Designing a minibinder against a bacterial PIN family toxin

The target is a putative toxin-antitoxin system toxin component of the PIN family, from bacteria.

Target sequence: MKIFADTNVLVSAFTARGLCADLLEIILADHQLMTGEFVLLELQRVLTTKLKVPKRKVSDVLQFLRNHHVEPIPDNPSEVKVRDEDDRWVLESALRAKADILVTGDKDLLTISKQVPQLRIVTPREFWELVQK

Starting binder sequence: GAERYLRYFERNFDRIRRDFRRIDRRRARELAREAYGDDFDDIVDYLKDNIYDEEDLVRLAGFVAALRAAELGYSEEEFELLIAAILQEVFQ

Nothing here is measured in the lab: every structure and every effect is a computed prediction.

Binding to the target under Y46F/I51D/R59D is predicted to be greatly impaired. In the starting design, binder Tyr46 hydrogen bonds to target Asn8 and rests against Val46 and Leu51. Binder Ile51 grazes target Asn8 and Ser12, while binder Arg59 lies against target Ala16 and hydrogen bonds to the Arg17 backbone. The variant cannot be placed reliably, so its contacts are unknown, and the starting design remains the current lead.

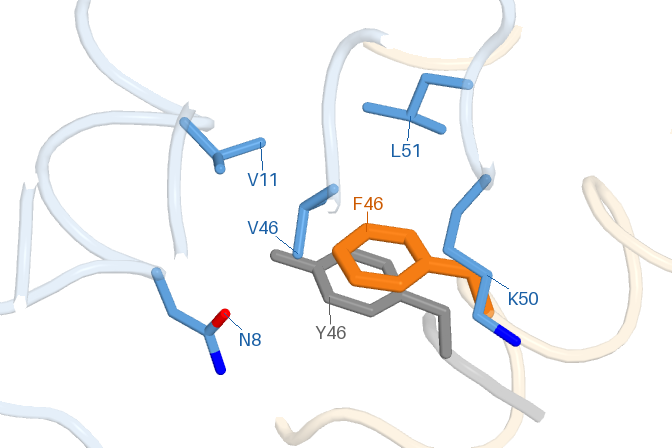
Y46F with target Asn8, Val46 and Leu51, showing the old side chain in gray, the new in orange and target residues in blue. Each close-up shows one of several predicted models, with close polar atoms joined by dashes; the discussion ignores those that don't recur across predictions.

As for D39W/Y46L/L60N, the binder is predicted to bind far worse, with no dependable pose. Binder Asp39 gives up the charge behind its salt bridge to target Lys52, and binder position 46 loses its ring. Binder Leu60, which sits against target Thr15 and Leu51, turns polar. Any of these could contribute.

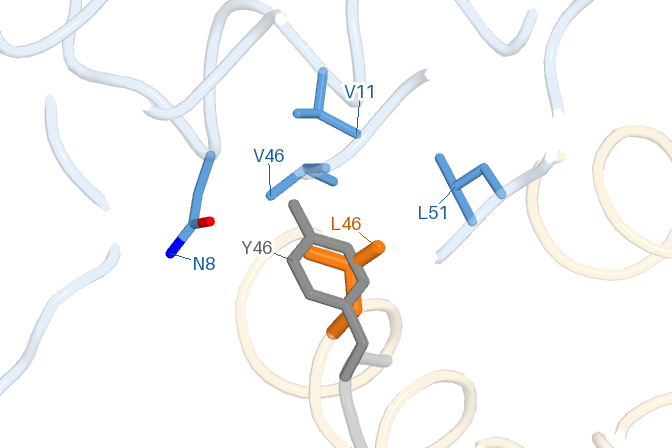
Y46L with target Asn8, Val11, Val46 and Leu51.

Following D39K/D53Y/L67E, the modelled complex is less stable and its arrangement uncertain. In the current lead, binder Asp39 and Asp53 pair with target Lys52 and Arg125 respectively, and binder Leu67 covers target Val53 and Pro54. Removing those acids plausibly costs attraction, and glutamate may suit the nonpolar patch poorly.

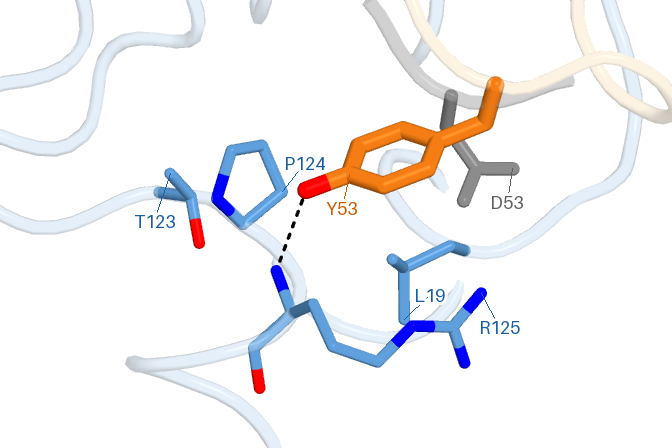
D53Y with target Leu19, Pro124 and Arg125.

N50H/D56I in the binder is expected to leave affinity about the same, and is not kept. In the binder's loop, His50 hydrogen bonds to target Asn8 as Asn50 does, though through the backbone. Binder Ile56 loses the aspartate's hydrogen bond to the target Leu19 backbone and only brushes Ser12 and Cys20. Neither original side chain appears essential.

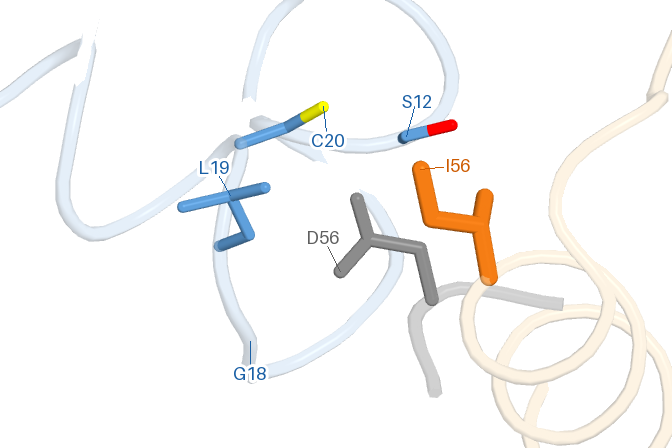
D56I with target Ser12, Leu19 and Cys20.

Our model estimates that Y46F/R59D diminishes binding. The pair removes the binder hydroxyl that can bond to target Asn8 and reverses the charge beside target Arg17. The loss is smaller than with I51D included, but no trustworthy pose shows why.

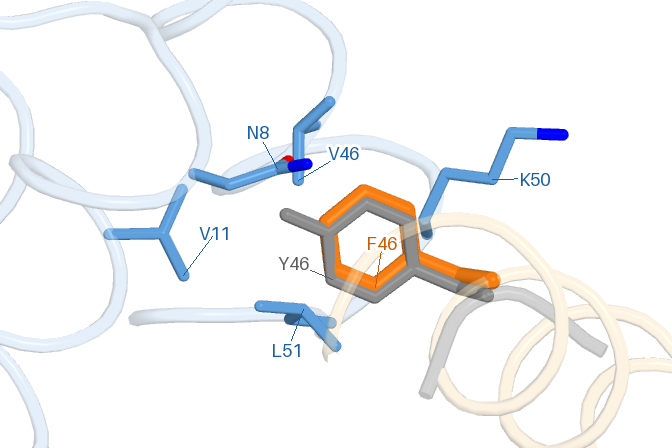
Y46F with target Asn8, Val46 and Leu51.

Binding under I43M/I51D/Y52F is predicted to improve, and this variant becomes the current lead. Binder Phe52 packs against target Asn8 and Val11, whereas the tyrosine lies on target Gly105. Binder Met43, like isoleucine, only skims target Lys50, and binder Asp51 touches target Asp106 despite their like charges. Elsewhere, binder Asp42 gains a salt bridge to target Lys50, binder Asp53 loses its bridge to target Arg125, and binder Leu60 leaves target Leu51. The loop's new packing may help, but no change is isolated.

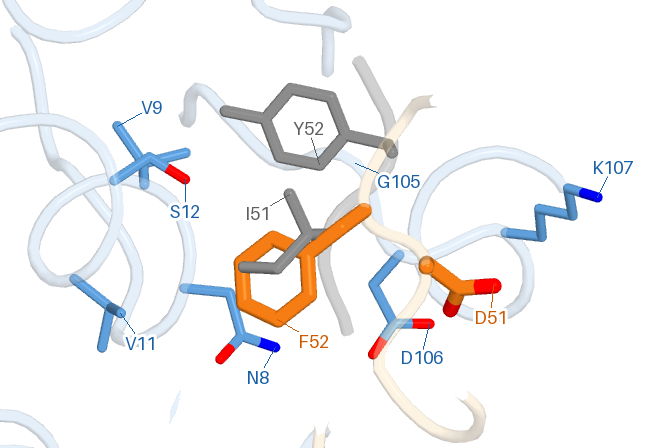
Y52F and I51D with target Asn8, Val11, Gly105 and Asp106.

As for E10F/Y46L/R59V, the binder ends up with much weaker predicted binding and no clear placement. Binder Glu10 hardly reaches target Arg17, so the other changes are likelier causes. Leucine may not span target Val46, Lys50 and Leu51 as binder Tyr46 does, and valine may fall short of target Ala16, Arg17 and Gly18, which binder Arg59 covers.

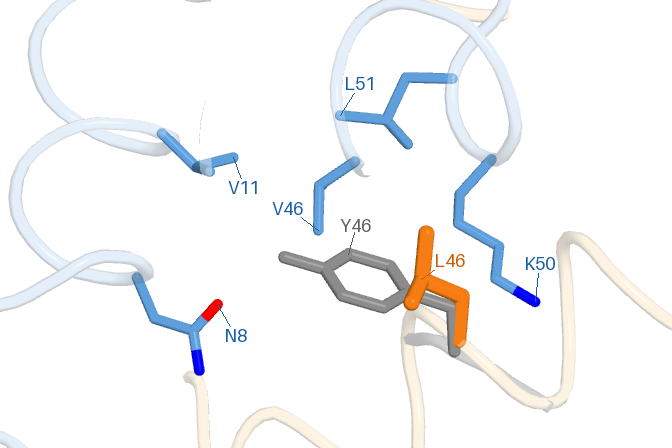
Y46L laid onto the earlier design's pose, with target Val46, Lys50 and Leu51.

Following D56E/L60M, the complex is predicted to be far more stable, and both changes join the current lead. On binder helix 4, Glu56 hydrogen bonds to target Ser12, which the shorter aspartate scarcely reaches. Binder Met60 trades leucine's packing on target Thr15 for light contact with Val11, Thr15, Ala16 and Leu51. Binder Met43 also settles onto target Leu51, and binder Asp51 stops pressing on target Asp106. Extra reach and flexibility probably improve the fit, though the two changes cannot be separated.

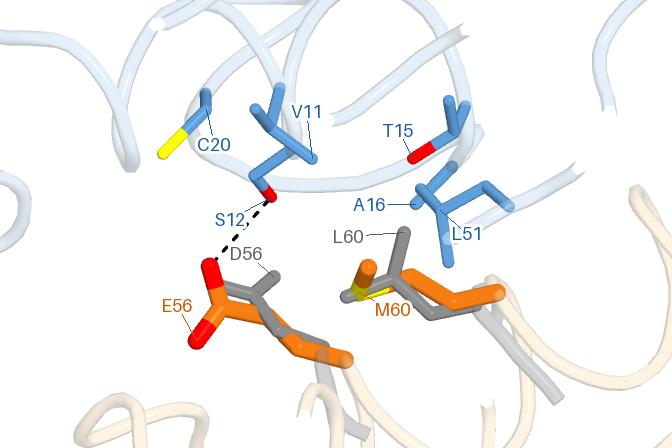
L60M and D56E with target Ser12, Thr15 and Leu51.

Y46F/F52L/F63L in the binder is expected to lower affinity sharply, and yields no reliable pose. Leucines replace binder Phe52, which lies on target Asn8 and Val11, and binder Phe63, which lies on target Thr15 and Lys57. These surfaces may prefer broad rings, but binder Tyr46 loses its hydroxyl at the same time.

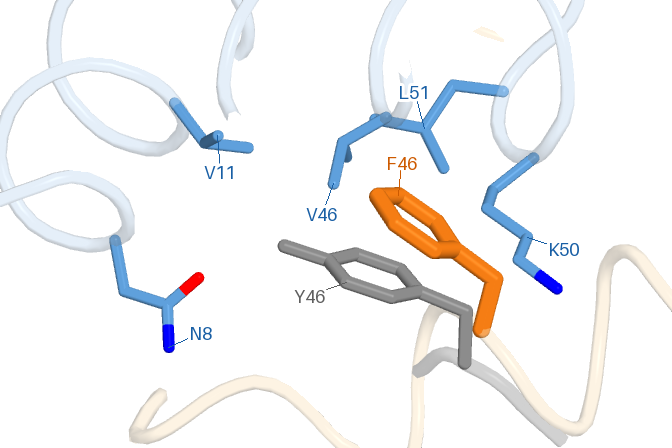
Y46F laid onto the earlier design's pose, with target Asn8, Val46 and Leu51.

Our model estimates that E10H/E56P/R59E greatly diminishes binding, leaving the new contacts undetermined. Proline cannot make binder Glu56's side-chain hydrogen bond to target Ser12 and may distort helix 4. The other changes both lie by target Arg17, which binder Arg59 contacts closely and binder Glu10 only faintly.

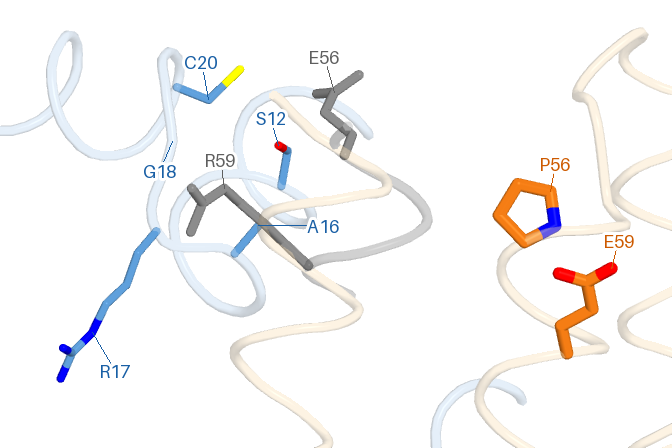
R59E and E56P laid onto the earlier design's pose, with target Ser12, Ala16 and Arg17.

Binding under D39Y/D51A/F63N is predicted to be severely impaired, with no settled pose. Removing binder Asp51 should ease repulsion from target Asp106. Any such benefit seems outweighed by losing binder Asp39's salt bridge to target Lys52, binder Phe63's ring against target Thr15 and Lys57, or both.

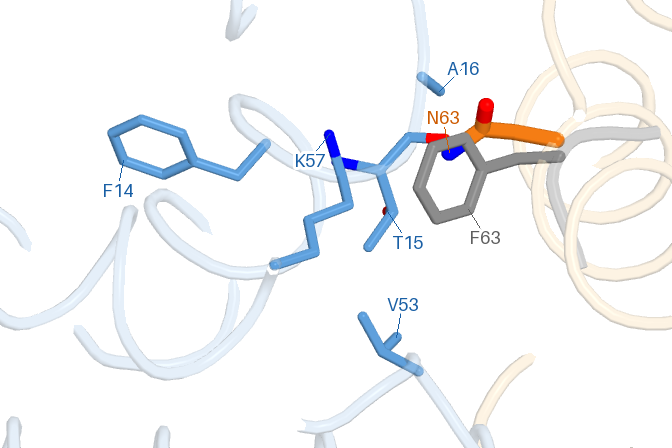
F63N with target Thr15, Val53 and Lys57.

As for E10K/Y46H/L47F, the binder is predicted to bind far worse and cannot be positioned with confidence. Binder Tyr46 and Leu47 both meet target Leu51 from helix 3, and a smaller polar ring beside a bulkier neighbor may spoil that fit. Binder Lys10 could also bring positive charge near target Arg17.

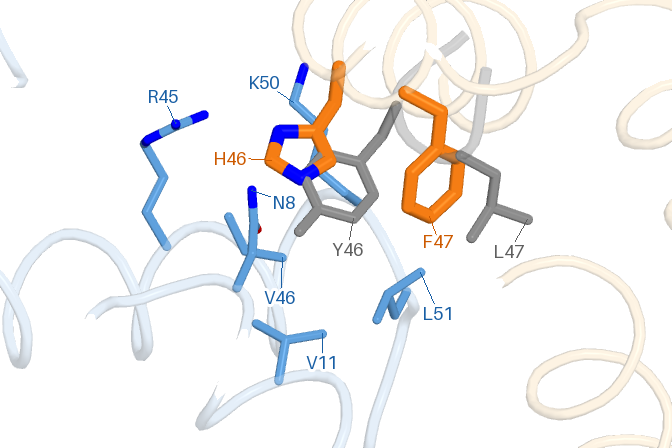
Y46H and L47F laid onto the earlier design's pose, with target Val46, Lys50 and Leu51.

Following R59D/V64G, the modelled complex is much less stable. Binder Asp59 keeps the arginine's contacts with target Ala16 and Arg17 and adds a salt bridge to the latter. Binder Gly64, however, loses valine's packing on target Leu51. Binder Met43 leaves that leucine too, and binder Asn50 loses its backbone hydrogen bond to target Asn8. Glycine, which removes nonpolar surface and tends to loosen helices, is the likelier cause.

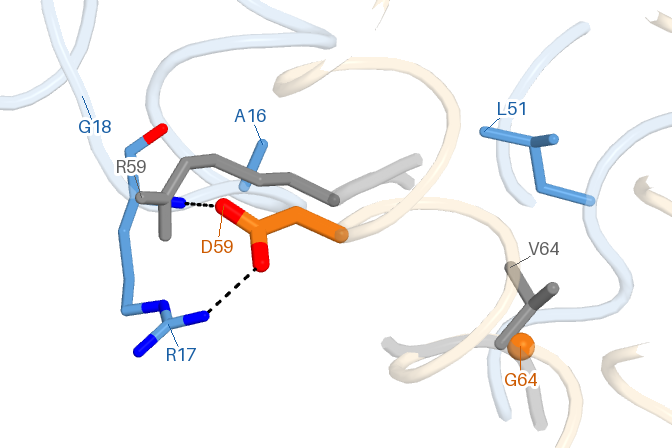
R59D and V64G with target Ala16, Arg17 and Leu51.

D39K/Y46R/F52W in the binder is expected to lower affinity greatly, and no credible pose emerges. Binder position 39 goes from pairing with target Lys52 to sharing its charge, and arginine replaces the binder ring beside target Lys50 and Leu51, so repulsion is plausible. Tryptophan may also crowd binder Phe52's place on target Asn8 and Val11.

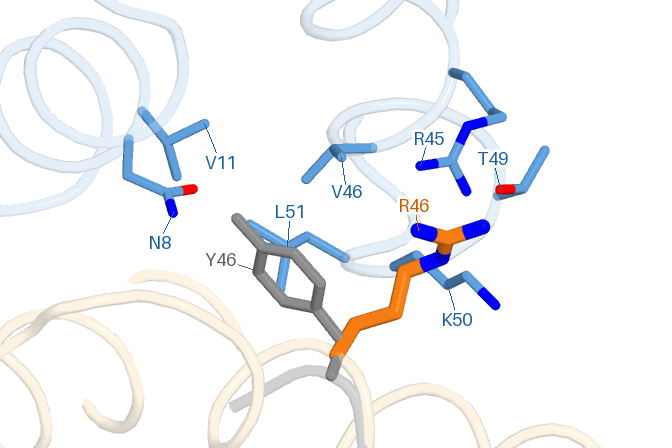
Y46R laid onto the earlier design's pose, with target Val46, Lys50 and Leu51.

Our model estimates that R29E/Y46F/D51I strongly diminishes binding. Binder Phe46 loses the hydrogen bond to target Asn8 but adds packing on Val11. Binder position 29 has no steady contact either way, and binder Ile51 removes the like charge near target Asp106 without finding a partner. Binder Met43, Arg59 and Phe63 lose packing on target Leu51, Arg17 and Lys57 respectively, suggesting a wider loosening.

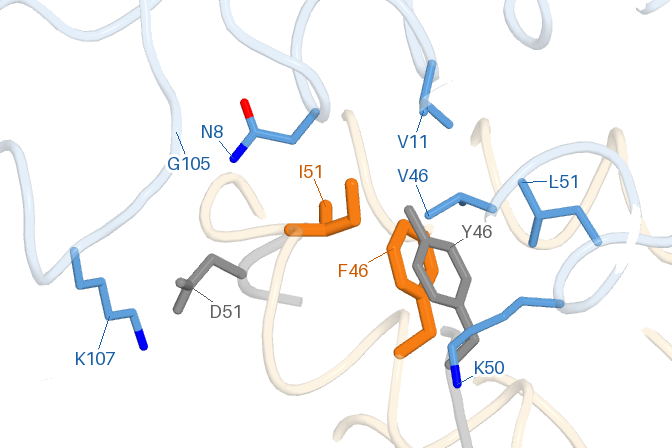
Y46F and D51I with target Asn8, Val11, Leu51 and Gly105.

Binding under M43I/F52Y/M60L, which restores three starting residues, is predicted to be impaired. Binder Ile43 loses methionine's contact with target Leu51. Binder Tyr52 gains a hydrogen bond to target Asn8 but leaves Val11, and binder Leu60 rests on target Thr15 in place of methionine's broader, lighter touch. The new bond apparently does not repay the lost nonpolar contact.

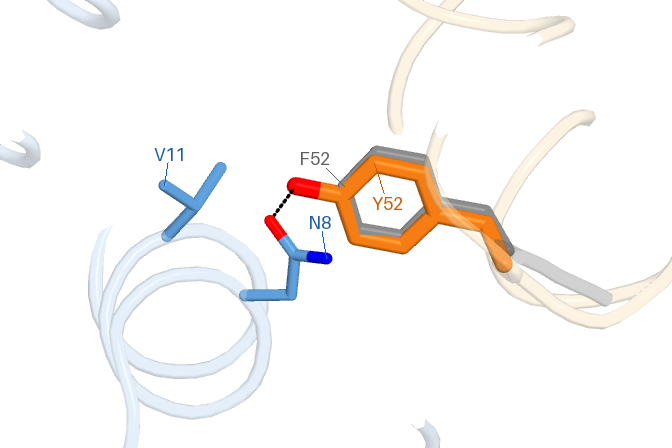
F52Y with target Asn8 and Val11.

As for M43F/Y46F/R59Y, the binder ends up with far weaker predicted binding. Packing largely survives, with binder Phe43 and Phe46 on target Leu51 and binder Tyr59 on target Ala16 and Arg17, and binder Glu10 even gains a salt bridge to that arginine. Lost hydrogen bonds may matter more: those from binder Tyr46 and the Asn50 backbone to target Asn8, and from binder Arg59 to the target Arg17 backbone.

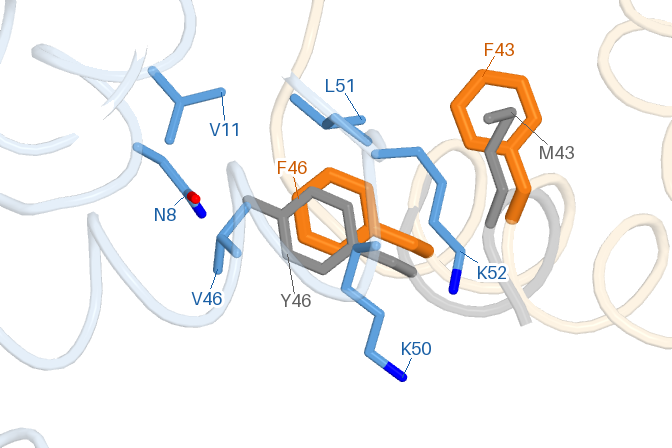
Y46F and M43F with target Asn8, Lys50 and Leu51.

Following Y46F/V64G, the complex is predicted to be far less stable. Binder Phe46 keeps the ring's packing without the bond to target Asn8, and binder Arg59 loses its hold on target Arg17. As in the other V64G variant, binder positions 64 and 43 both come off target Leu51, which suggests that the valine supports this patch.

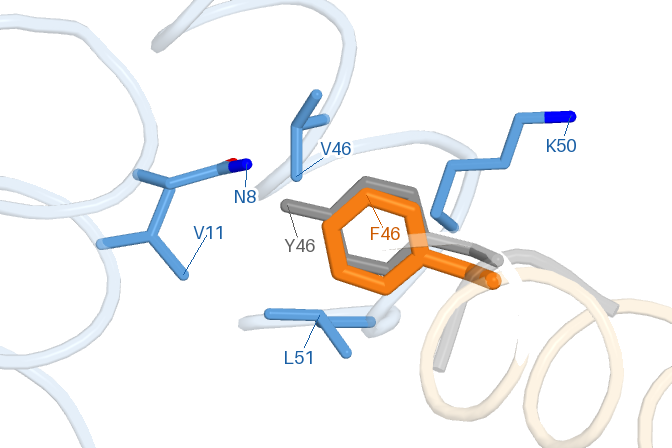
Y46F with target Asn8, Val46, Lys50 and Leu51.

Y46F/R59D/L67N in the binder is expected to raise affinity, and this variant becomes the current lead. Binder Phe46 exchanges the bond to target Asn8 for packing on Val11, and binder Asp59 adds a salt bridge to target Arg17 while keeping the backbone hydrogen bond. Binder Asn67 stays on target Pro54, leaves Val53 and hydrogen bonds to Lys57. Binder Phe63 shifts from target Lys57 to Val53, and binder Tyr36 and Met60 gain packing on target Lys52 and Thr15 respectively. Since Y46F/R59D lowers predicted binding in the starting design, the gain may depend on Asn67, on the changes kept in between, or on both.

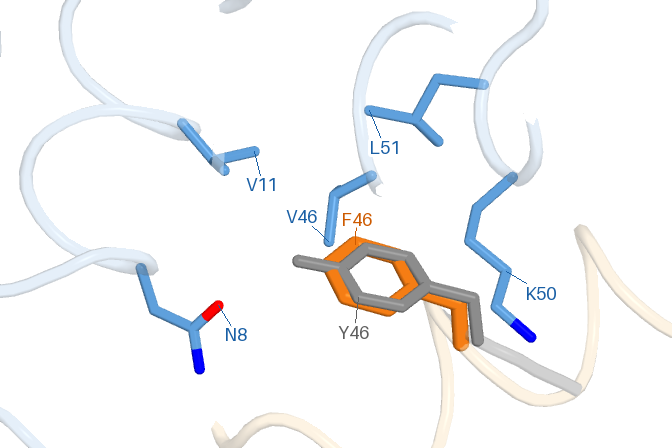
Y46F with target Val11, Val46, Lys50 and Leu51.

This last variant is the best overall. It carries I43M/Y46F/I51D/Y52F/D56E/R59D/L60M/L67N, has a confidently modelled interface, and is predicted to bind far better than the starting design.

Final binder sequence: GAERYLRYFERNFDRIRRDFRRIDRRRARELAREAYGDDFDDMVDFLKDNDFDEEELVDMAGFVAANRAAELGYSEEEFELLIAAILQEVFQ

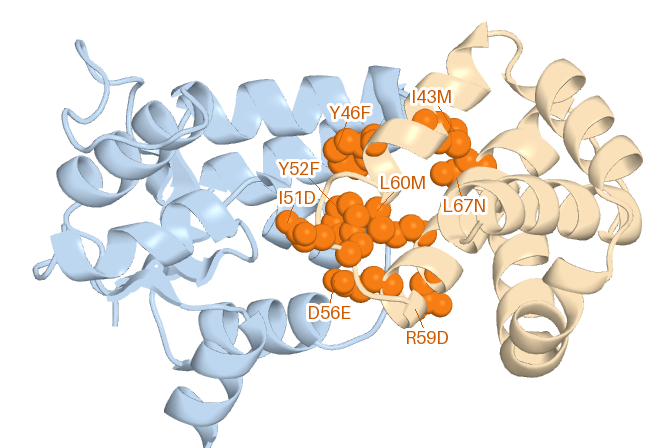
The whole final complex, with the target pale blue, the binder pale orange and side chains that differ from the start as orange spheres.

The predictions favor a binder that surrounds target Leu51 with nonpolar side chains, here binder Met43, Phe46, Leu47 and Val64. Binder Phe52 extends this cover to target Val11, and binder Met60 and Phe63 extend it to target Thr15. Binder position 46 does best as tyrosine or phenylalanine, although phenylalanine accompanies a gain only alongside Asp59 and Asn67.

Around that core, the predictions favor acids facing the target's basic residues: binder Asp39, Asp42 and Asp59 opposite target Lys52, Lys50 and Arg17 respectively. They also favor hydrogen bond partners of suitable reach, with binder Asn50, Glu56 and Asn67 meeting target Asn8, Ser12 and Lys57.

On the binder, they disfavor variants with glycine at 64, proline at 56, no acid at 39, no ring at 63, or leucine, histidine or arginine at 46. Every variant combines several changes, so these preferences are inferences, and a change that fares poorly in one combination can be part of a better design in another.